# Refining a nanobody against PqqD

The target is coenzyme PQQ synthesis protein D (PqqD) from Actinomycetes: MVTFAARVILTETEHGTVLLDERTGRYWITNDTATTVLRSFAEGGTVLDAASALCESNPGLDMNDAERDVTALLDQLRHGGLVLS

The binder is a nanobody of 122 residues, which starts as: QVQLQESGGGLVQPGGSLRLSCSASGSISSFIAMGWYRQALGKQRELVANIFSFGLIIYIDSVKGRFTISRDNAKNMVYLQMNSLKPEDTAVYFCNAASLKGWLTRLTDGYWGQGTQVTVSS

Structure prediction before any mutation:
Amino acid sequence: MVTFAARVILTETEHGTVLLDERTGRYWITNDTATTVLRSFAEGGTVLDAASALCESNPGLDMNDAERDVTALLDQLRHGGLVLS
Amino acid sequence: QVQLQESGGGLVQPGGSLRLSCSASGSISSFIAMGWYRQALGKQRELVANIFSFGLIIYIDSVKGRFTISRDNAKNMVYLQMNSLKPEDTAVYFCNAASLKGWLTRLTDGYWGQGTQVTVSS
Repeated sequence: MVTFAARVILTETEHGTVLLDERTGRYWITNDTATTVLRSFAEGGTVLDAASALCESNPGLDMNDAERDVTALLDQLRHGGLVLS
Repeated sequence: QVQLQESGGGLVQPGGSLRLSCSASGSISSFIAMGWYRQALGKQRELVANIFSFGLIIYIDSVKGRFTISRDNAKNMVYLQMNSLKPEDTAVYFCNAASLKGWLTRLTDGYWGQGTQVTVSS
């Protein structure tokens, strides 16, 4: 289960998700593909759940590639201090 | 590489107004976000306002209703209209521009100008 830090505010837009860390005042922006992943995490999804959601929205995307991409995004979120784990 | 140059800073009395400008050496239409940050003496640089290419505008609470960010893509300019200035607005103001790179982009990893001083003092 991926949990966003309580101080992090997510705002979905038509062009990606804006993330704000209220403690530091720092902002990130994602693409639309990453928004699918972040939505799954916010709903309590796992890496596998998010990868499955990507495959559903991108016919032809291999599940192993999707898992790799989700894991890479999660690592970026961890480096940014945006998630607890 | 894009170069950003701020102008319009200066000394102003409390309650006064200034308009900051940021000139880009290239097209700004490719940036996902442009914004203004400020750094007061002895403090960390902080966001003031961002304007996203898709129209979303974000202000920090302390400047809402007093500051207005805008952009002119044809002139490659971003502006910050600062009204009702207070001593606590005293800082060096920096222009910032960020491109979306990959899945996740930190806005402060983009391009920065050299800054323009704003001093609000009687």

Residues are numbered sequentially along each chain, not by an antibody scheme. All structures and outcomes here are computed from models of the interface, not measured.

The site includes a target strand, Y27 to T30, and a neighboring helical surface bearing A34, L54, L73 and Q76. The binder's CDR3 runs along the strand, forming backbone hydrogen bonds with target Y27, I29 and N31, while CDR2 reaches target T13, H15 and V18. Each round changes the best design so far, called the parent.

## Round 1: positions 100 and 104

Two CDR3 changes come together: L to R at position 100 and L to I at position 104. Binder L100 packs against target I29, T30 and N31, and L104 against target W28, L73, Q76 and L77.

The modelled interface improves, and this design becomes the parent. R100 hydrogen-bonds to the backbone of target H15 and T30. I104 trades target L77 for T30, while binder L107 loses target I29. Arginine's long reach and polar tip plausibly suit the exposed backbone, but either change could account for the gain.

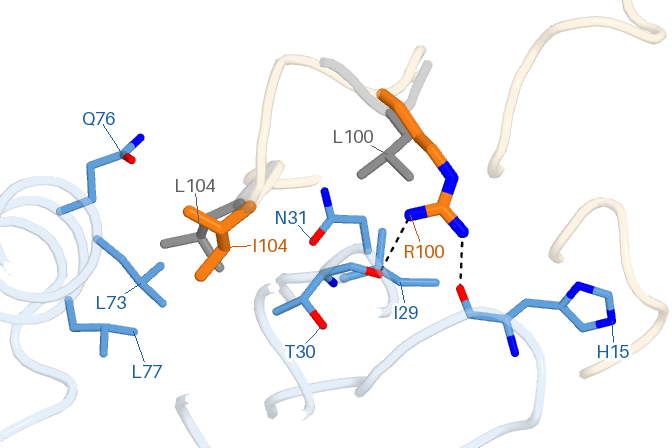
L to R at 100 and L to I at 104 near target H15, T30 and L73, with old side chains gray, new ones orange and target residues blue. Dashes in these pictures mark polar contacts in a single prediction; the description keeps to bonds found in a majority of the models.

## Round 2: position 107

The change is L to V at position 107, where the CDR3 leucine packs on target Y27 and shares a backbone hydrogen bond with it.

Predicted affinity decreases, so the parent stays. Valine keeps both interactions, but the surroundings adjust: binder N50 and F52 engage target Y27 as binder I58 lets go. The shorter side chain may cover the ring less well.

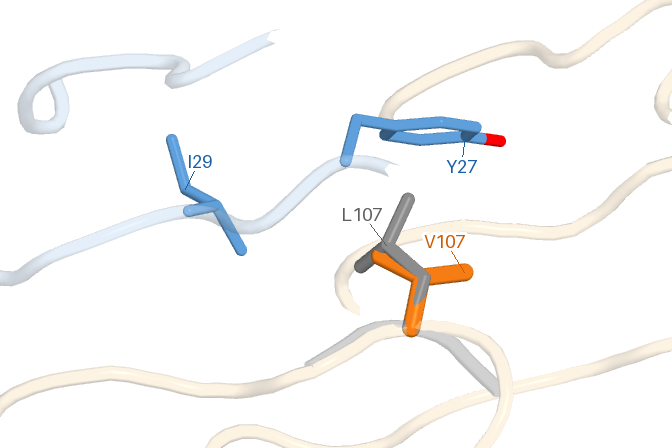
L to V at 107, beside target Y27 and I29.

## Round 3: positions 100 and 106

This round makes R to V at position 100 and R to V at position 106. Binder R100 bonds to the target backbone, while R106 rests on target W28, near the like charge of target R26.

Predicted affinity is much lower. V106 still touches W28, but V100 offers only packing, and binder F52 and F54 both lose target I29. Any relief of charge repulsion seems outweighed, perhaps by the missing hydrogen bonds.

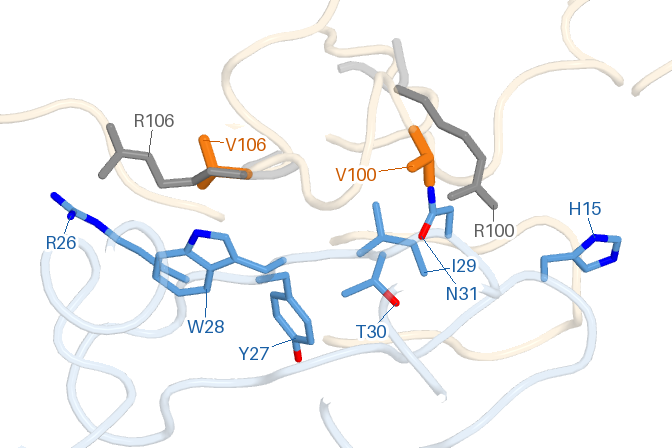
R to V at both 100 and 106, with target H15, R26, W28 and T30.

## Round 4: positions 104 and 107

Here I to F at position 104 accompanies L to V at position 107. Binder I104 sits among target W28, T30, L73 and Q76, and L107 lies on target Y27.

The modelled interface deteriorates sharply. F104 additionally reaches target L77 and L82, and V107 behaves much as before. Since valine alone cost less, the ring probably adds a penalty, perhaps through crowding. More contacts need not mean a better fit.

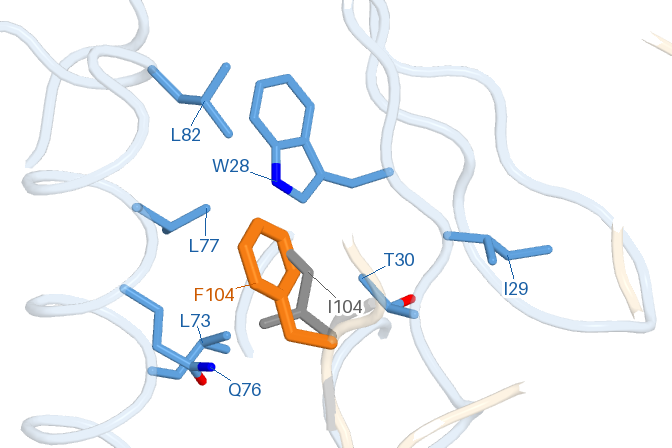
I to F at 104, among target W28, L73, L77 and L82.

## Round 5: positions 58 and 104

The changes are I to L at position 58, in CDR2, and I to T at position 104. The first isoleucine touches target Y27, and the second lies between target W28 and L73.

The variant is far inferior by the score, and its placement on the target is too uncertain to read contacts from. A polar threonine may suit this largely hydrophobic spot poorly, though the leucine could also contribute.

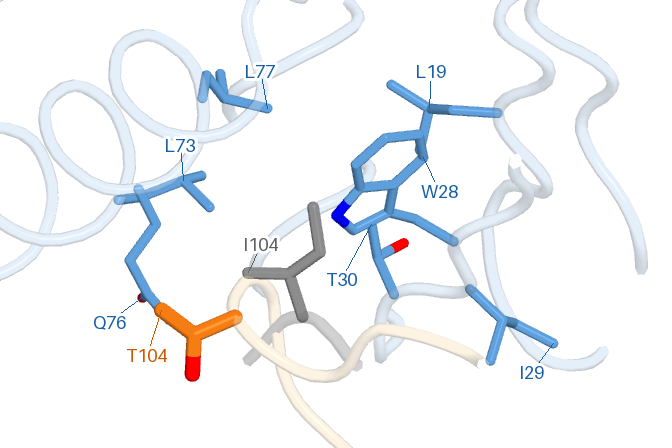
I to T at 104 near target W28, L73 and Q76, with the variant laid onto the parent's pose.

## Round 6: position 98

A to V at position 98 alters a CDR3 residue with no consistent target contact.

Predicted affinity increases, and the variant becomes the new parent. Valine makes no consistent contact either, so contacts do not explain the gain. One possibility is that it steadies the loop from within.

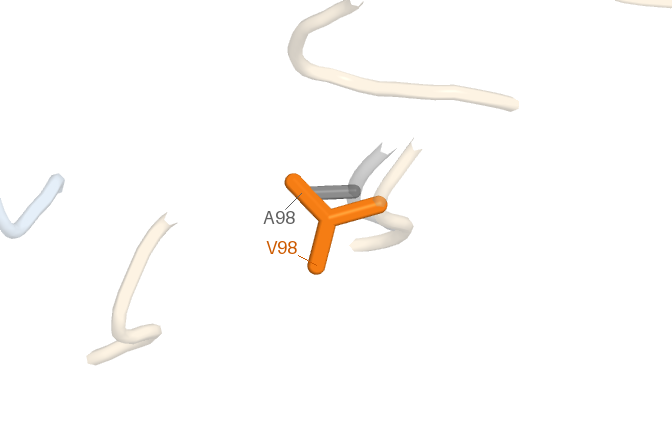
A to V at 98, with no target residue close enough to be drawn.

## Round 7: position 106

Next comes R to T at position 106, where the parent's arginine packs against target W28.

The change is predicted to diminish binding. Threonine keeps the contact and even adds a hydrogen bond to W28. That bond apparently does not make up for losing arginine, whose long side chain and flat tip can lie well against aromatic rings.

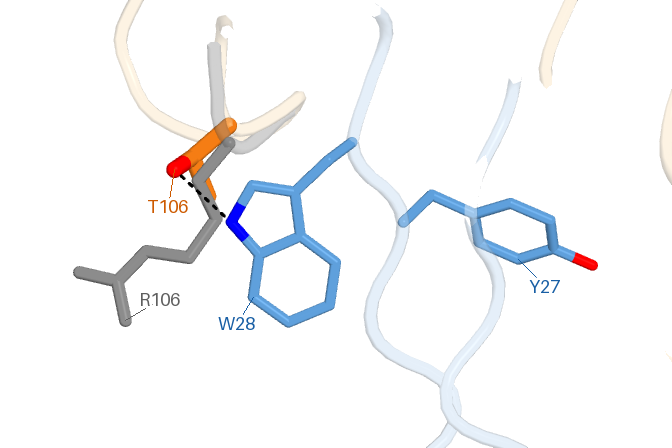
R to T at 106, beside target Y27 and W28.

## Round 8: position 32

In CDR1, the change is I to L at position 32, a residue touching target I29.

Predicted affinity is essentially unchanged, and the parent is kept. Leucine also packs on I29, while binder R100 gains target N31 and binder F54 loses target T13. These similarly sized hydrophobic residues seem interchangeable here.

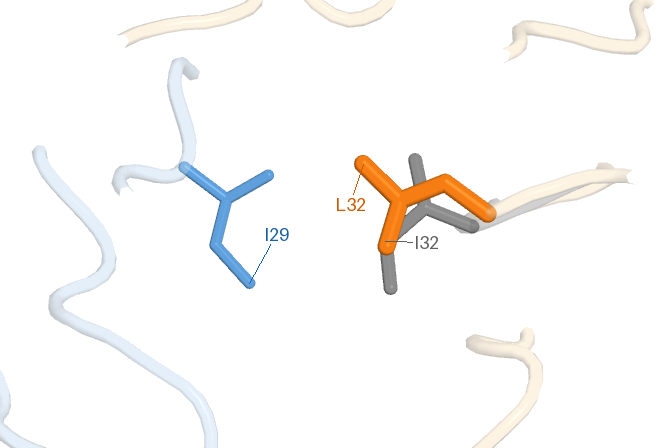
I to L at 32, next to target I29.

## Round 9: positions 32 and 103

I to F at position 32 is paired with W to Y at position 103. Binder I32 touches target I29. Binder W103 makes a backbone hydrogen bond with target N31 and packs against N31, T33, A34, L54, D69 and L73.

Predicted affinity falls steeply, and no reliable binding arrangement emerges. Tyrosine may underfill the space tryptophan occupies, or phenylalanine may crowd I29; this pair cannot distinguish the two.

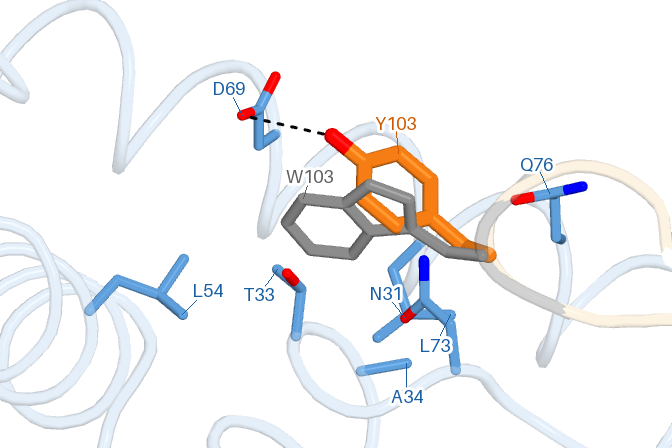
W to Y at 103, among target N31, A34, L54 and L73.

## Round 10: positions 103 and 104

This round combines W to G at position 103 with I to L at position 104. These neighbors cover the target's helical surface, both touching its L73.

The modelled interface deteriorates greatly, and the binder moves. G103 only grazes target V8, and L104 lands on target L10 and A42. Leucine occupied the original site in the starting design, so losing the tryptophan anchor is the likelier cause.

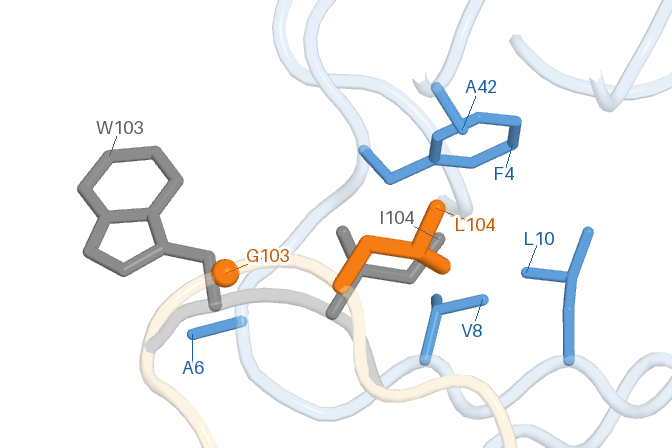
W to G at 103 and I to L at 104 near target V8, L10 and A42, with the parent laid onto the new pose.

## Round 11: positions 58 and 104

I to K at position 58 comes with I to T at position 104. In the parent, I58 contacts target Y27, and I104 contacts target W28, T30, L73 and Q76.

The pair is predicted to diminish binding considerably. K58 still touches Y27. T104 hydrogen-bonds to Q76 but gives up isoleucine's packing, and binder W103 loses target N31 and L54. Both threonine variants fare badly, suggesting that 104 needs a nonpolar side chain, though both also change 58.

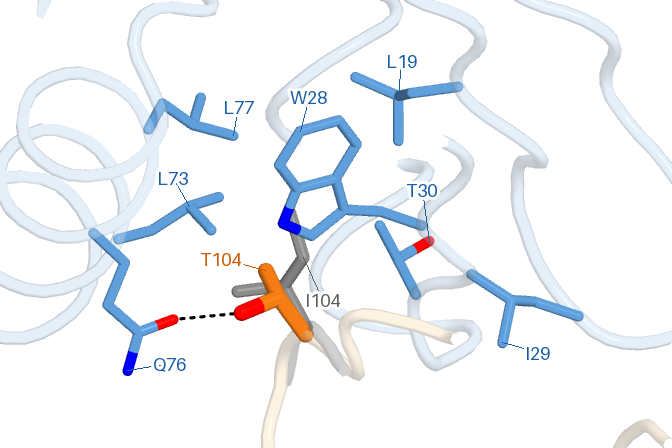
I to T at 104, with target W28, T30, L73 and Q76.

## Round 12: positions 106 and 107

The changes are R to S at position 106 and L to F at position 107, which rest on target W28 and Y27 respectively.

This variant is inferior by the score. S106 still touches W28. F107 packs on target R26 and Y27 but loses the backbone hydrogen bond, and binder L47 slides from target Y27 to G25. The bulky ring may disturb the strand pairing, and serine may cover W28 poorly.

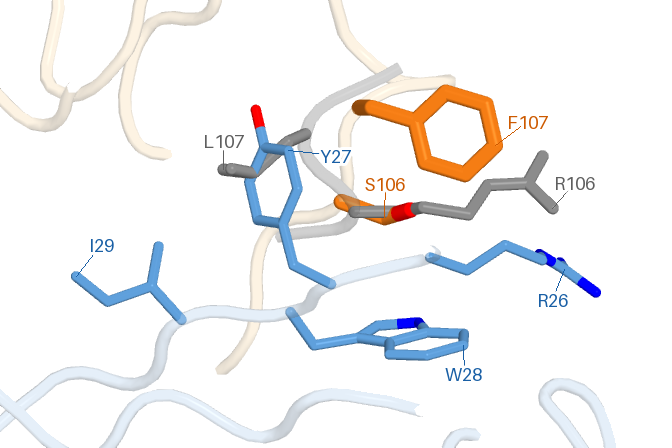
R to S at 106 and L to F at 107, along target R26, Y27 and W28.

## Round 13: positions 100 and 104

R to G at position 100 joins I to V at position 104. The arginine bonds to the backbone of target H15 and T30, and the isoleucine packs between target W28 and L73.

Predicted affinity is lower. G100 has no lasting target contact, whereas V104 keeps all of isoleucine's partners. The lost hydrogen bonds are a likely cost, although valine's smaller volume may also matter.

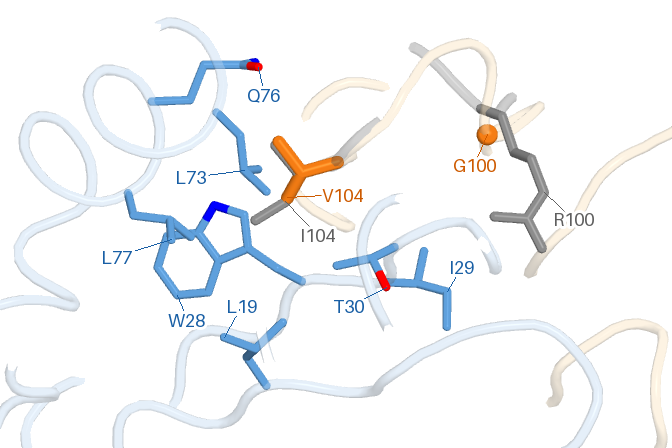
R to G at 100 and I to V at 104, with target W28, T30, L73 and Q76.

## Round 14: positions 100 and 107

Here the changes are R to S at position 100 and L to G at position 107. Binder R100 reaches the backbone of target H15 and T30, and L107 covers target Y27.

Predicted affinity decreases markedly. S100 merely brushes the target, and G107 retains the backbone bond without any packing. Binder F52 loses target I29, and binder F54 loses target H15. Shortening both side chains probably loosens the wider interface.

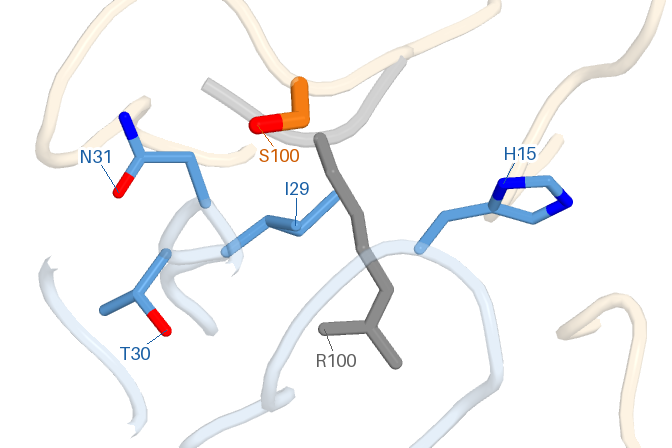
R to S at 100 near target H15, I29, T30 and N31, with the parent laid onto the new pose.

## Round 15: positions 54 and 103

F to Q at position 54 is combined with W to H at position 103. Binder F54, in CDR2, packs on target T13, H15 and I29, while W103 sits against the target's helices.

By the score, the result is far inferior, and the model finds no dependable placement for the binder. Both large aromatics become smaller and more polar, so lost hydrophobic packing at either position could be responsible.

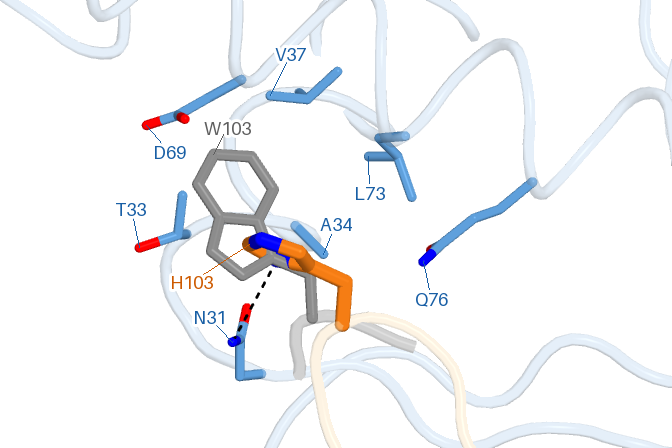
W to H at 103, among target N31, A34, D69 and L73.

## Round 16: positions 54 and 106

This round makes F to Y at position 54 and R to K at position 106. Binder F54 touches target T13, H15 and I29, and R106 lies on target W28.

The modelled interface deteriorates substantially. Y54 keeps only H15, binder F52 loses target V18, and binder R100 loses its bond to the H15 backbone. K106 touches W28 but sits near the positive target R26. The added hydroxyl may unsettle the packing, and lysine may add repulsion; neither is isolated.

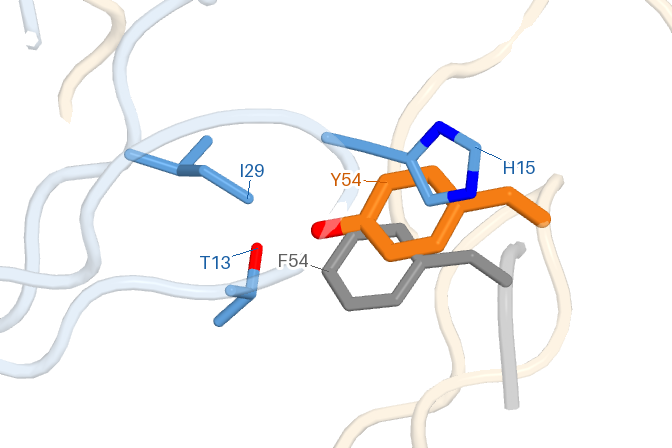
F to Y at 54, beside target T13, H15 and I29.

## What this target wants from a binder

The best design is the parent from round 6: QVQLQESGGGLVQPGGSLRLSCSASGSISSFIAMGWYRQALGKQRELVANIFSFGLIIYIDSVKGRFTISRDNAKNMVYLQMNSLKPEDTAVYFCNAVSRKGWITRLTDGYWGQGTQVTVSS

It carries A to V at position 98, L to R at position 100 and L to I at position 104. Its predicted affinity is much higher than the starting design's, and its interface is modelled with confidence.

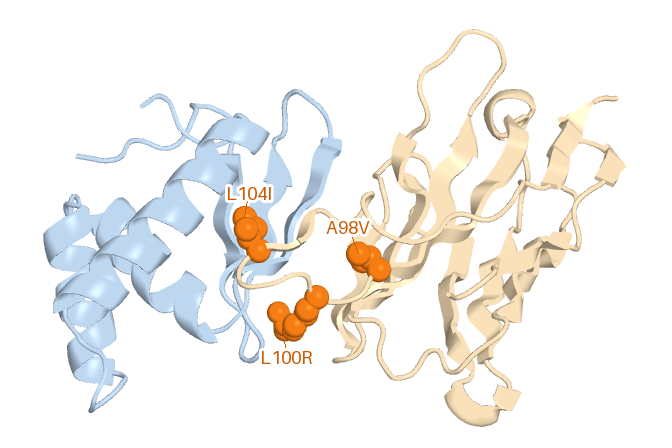
The final complex, with the target pale blue, the binder pale orange and the side chains that differ from the start as orange spheres.

The predictions favor a CDR3 whose backbone at 103, 105 and 107 pairs with target N31, I29 and Y27. Against the target's helices, they favor tryptophan at binder position 103 and a medium-sized aliphatic residue such as isoleucine at 104. Along the strand, they favor arginine at 100 to reach the target backbone, arginine at 106 over target W28, and leucine at 107 on target Y27. Valine at 98 helps without steadily touching the target.

Outside CDR3, the favored design keeps binder F52 and F54 around target I29, and binder L47 and I58 on target Y27. Position 32 accepts isoleucine or leucine.

The predictions argue against shrinking binder residues 100, 103, 106 or 107, putting an aromatic ring at 104 or 107, and adding polarity at 54 or 104. Much of that evidence comes from paired changes, so the single-change results at 32, 98, 106 and 107 are the most direct.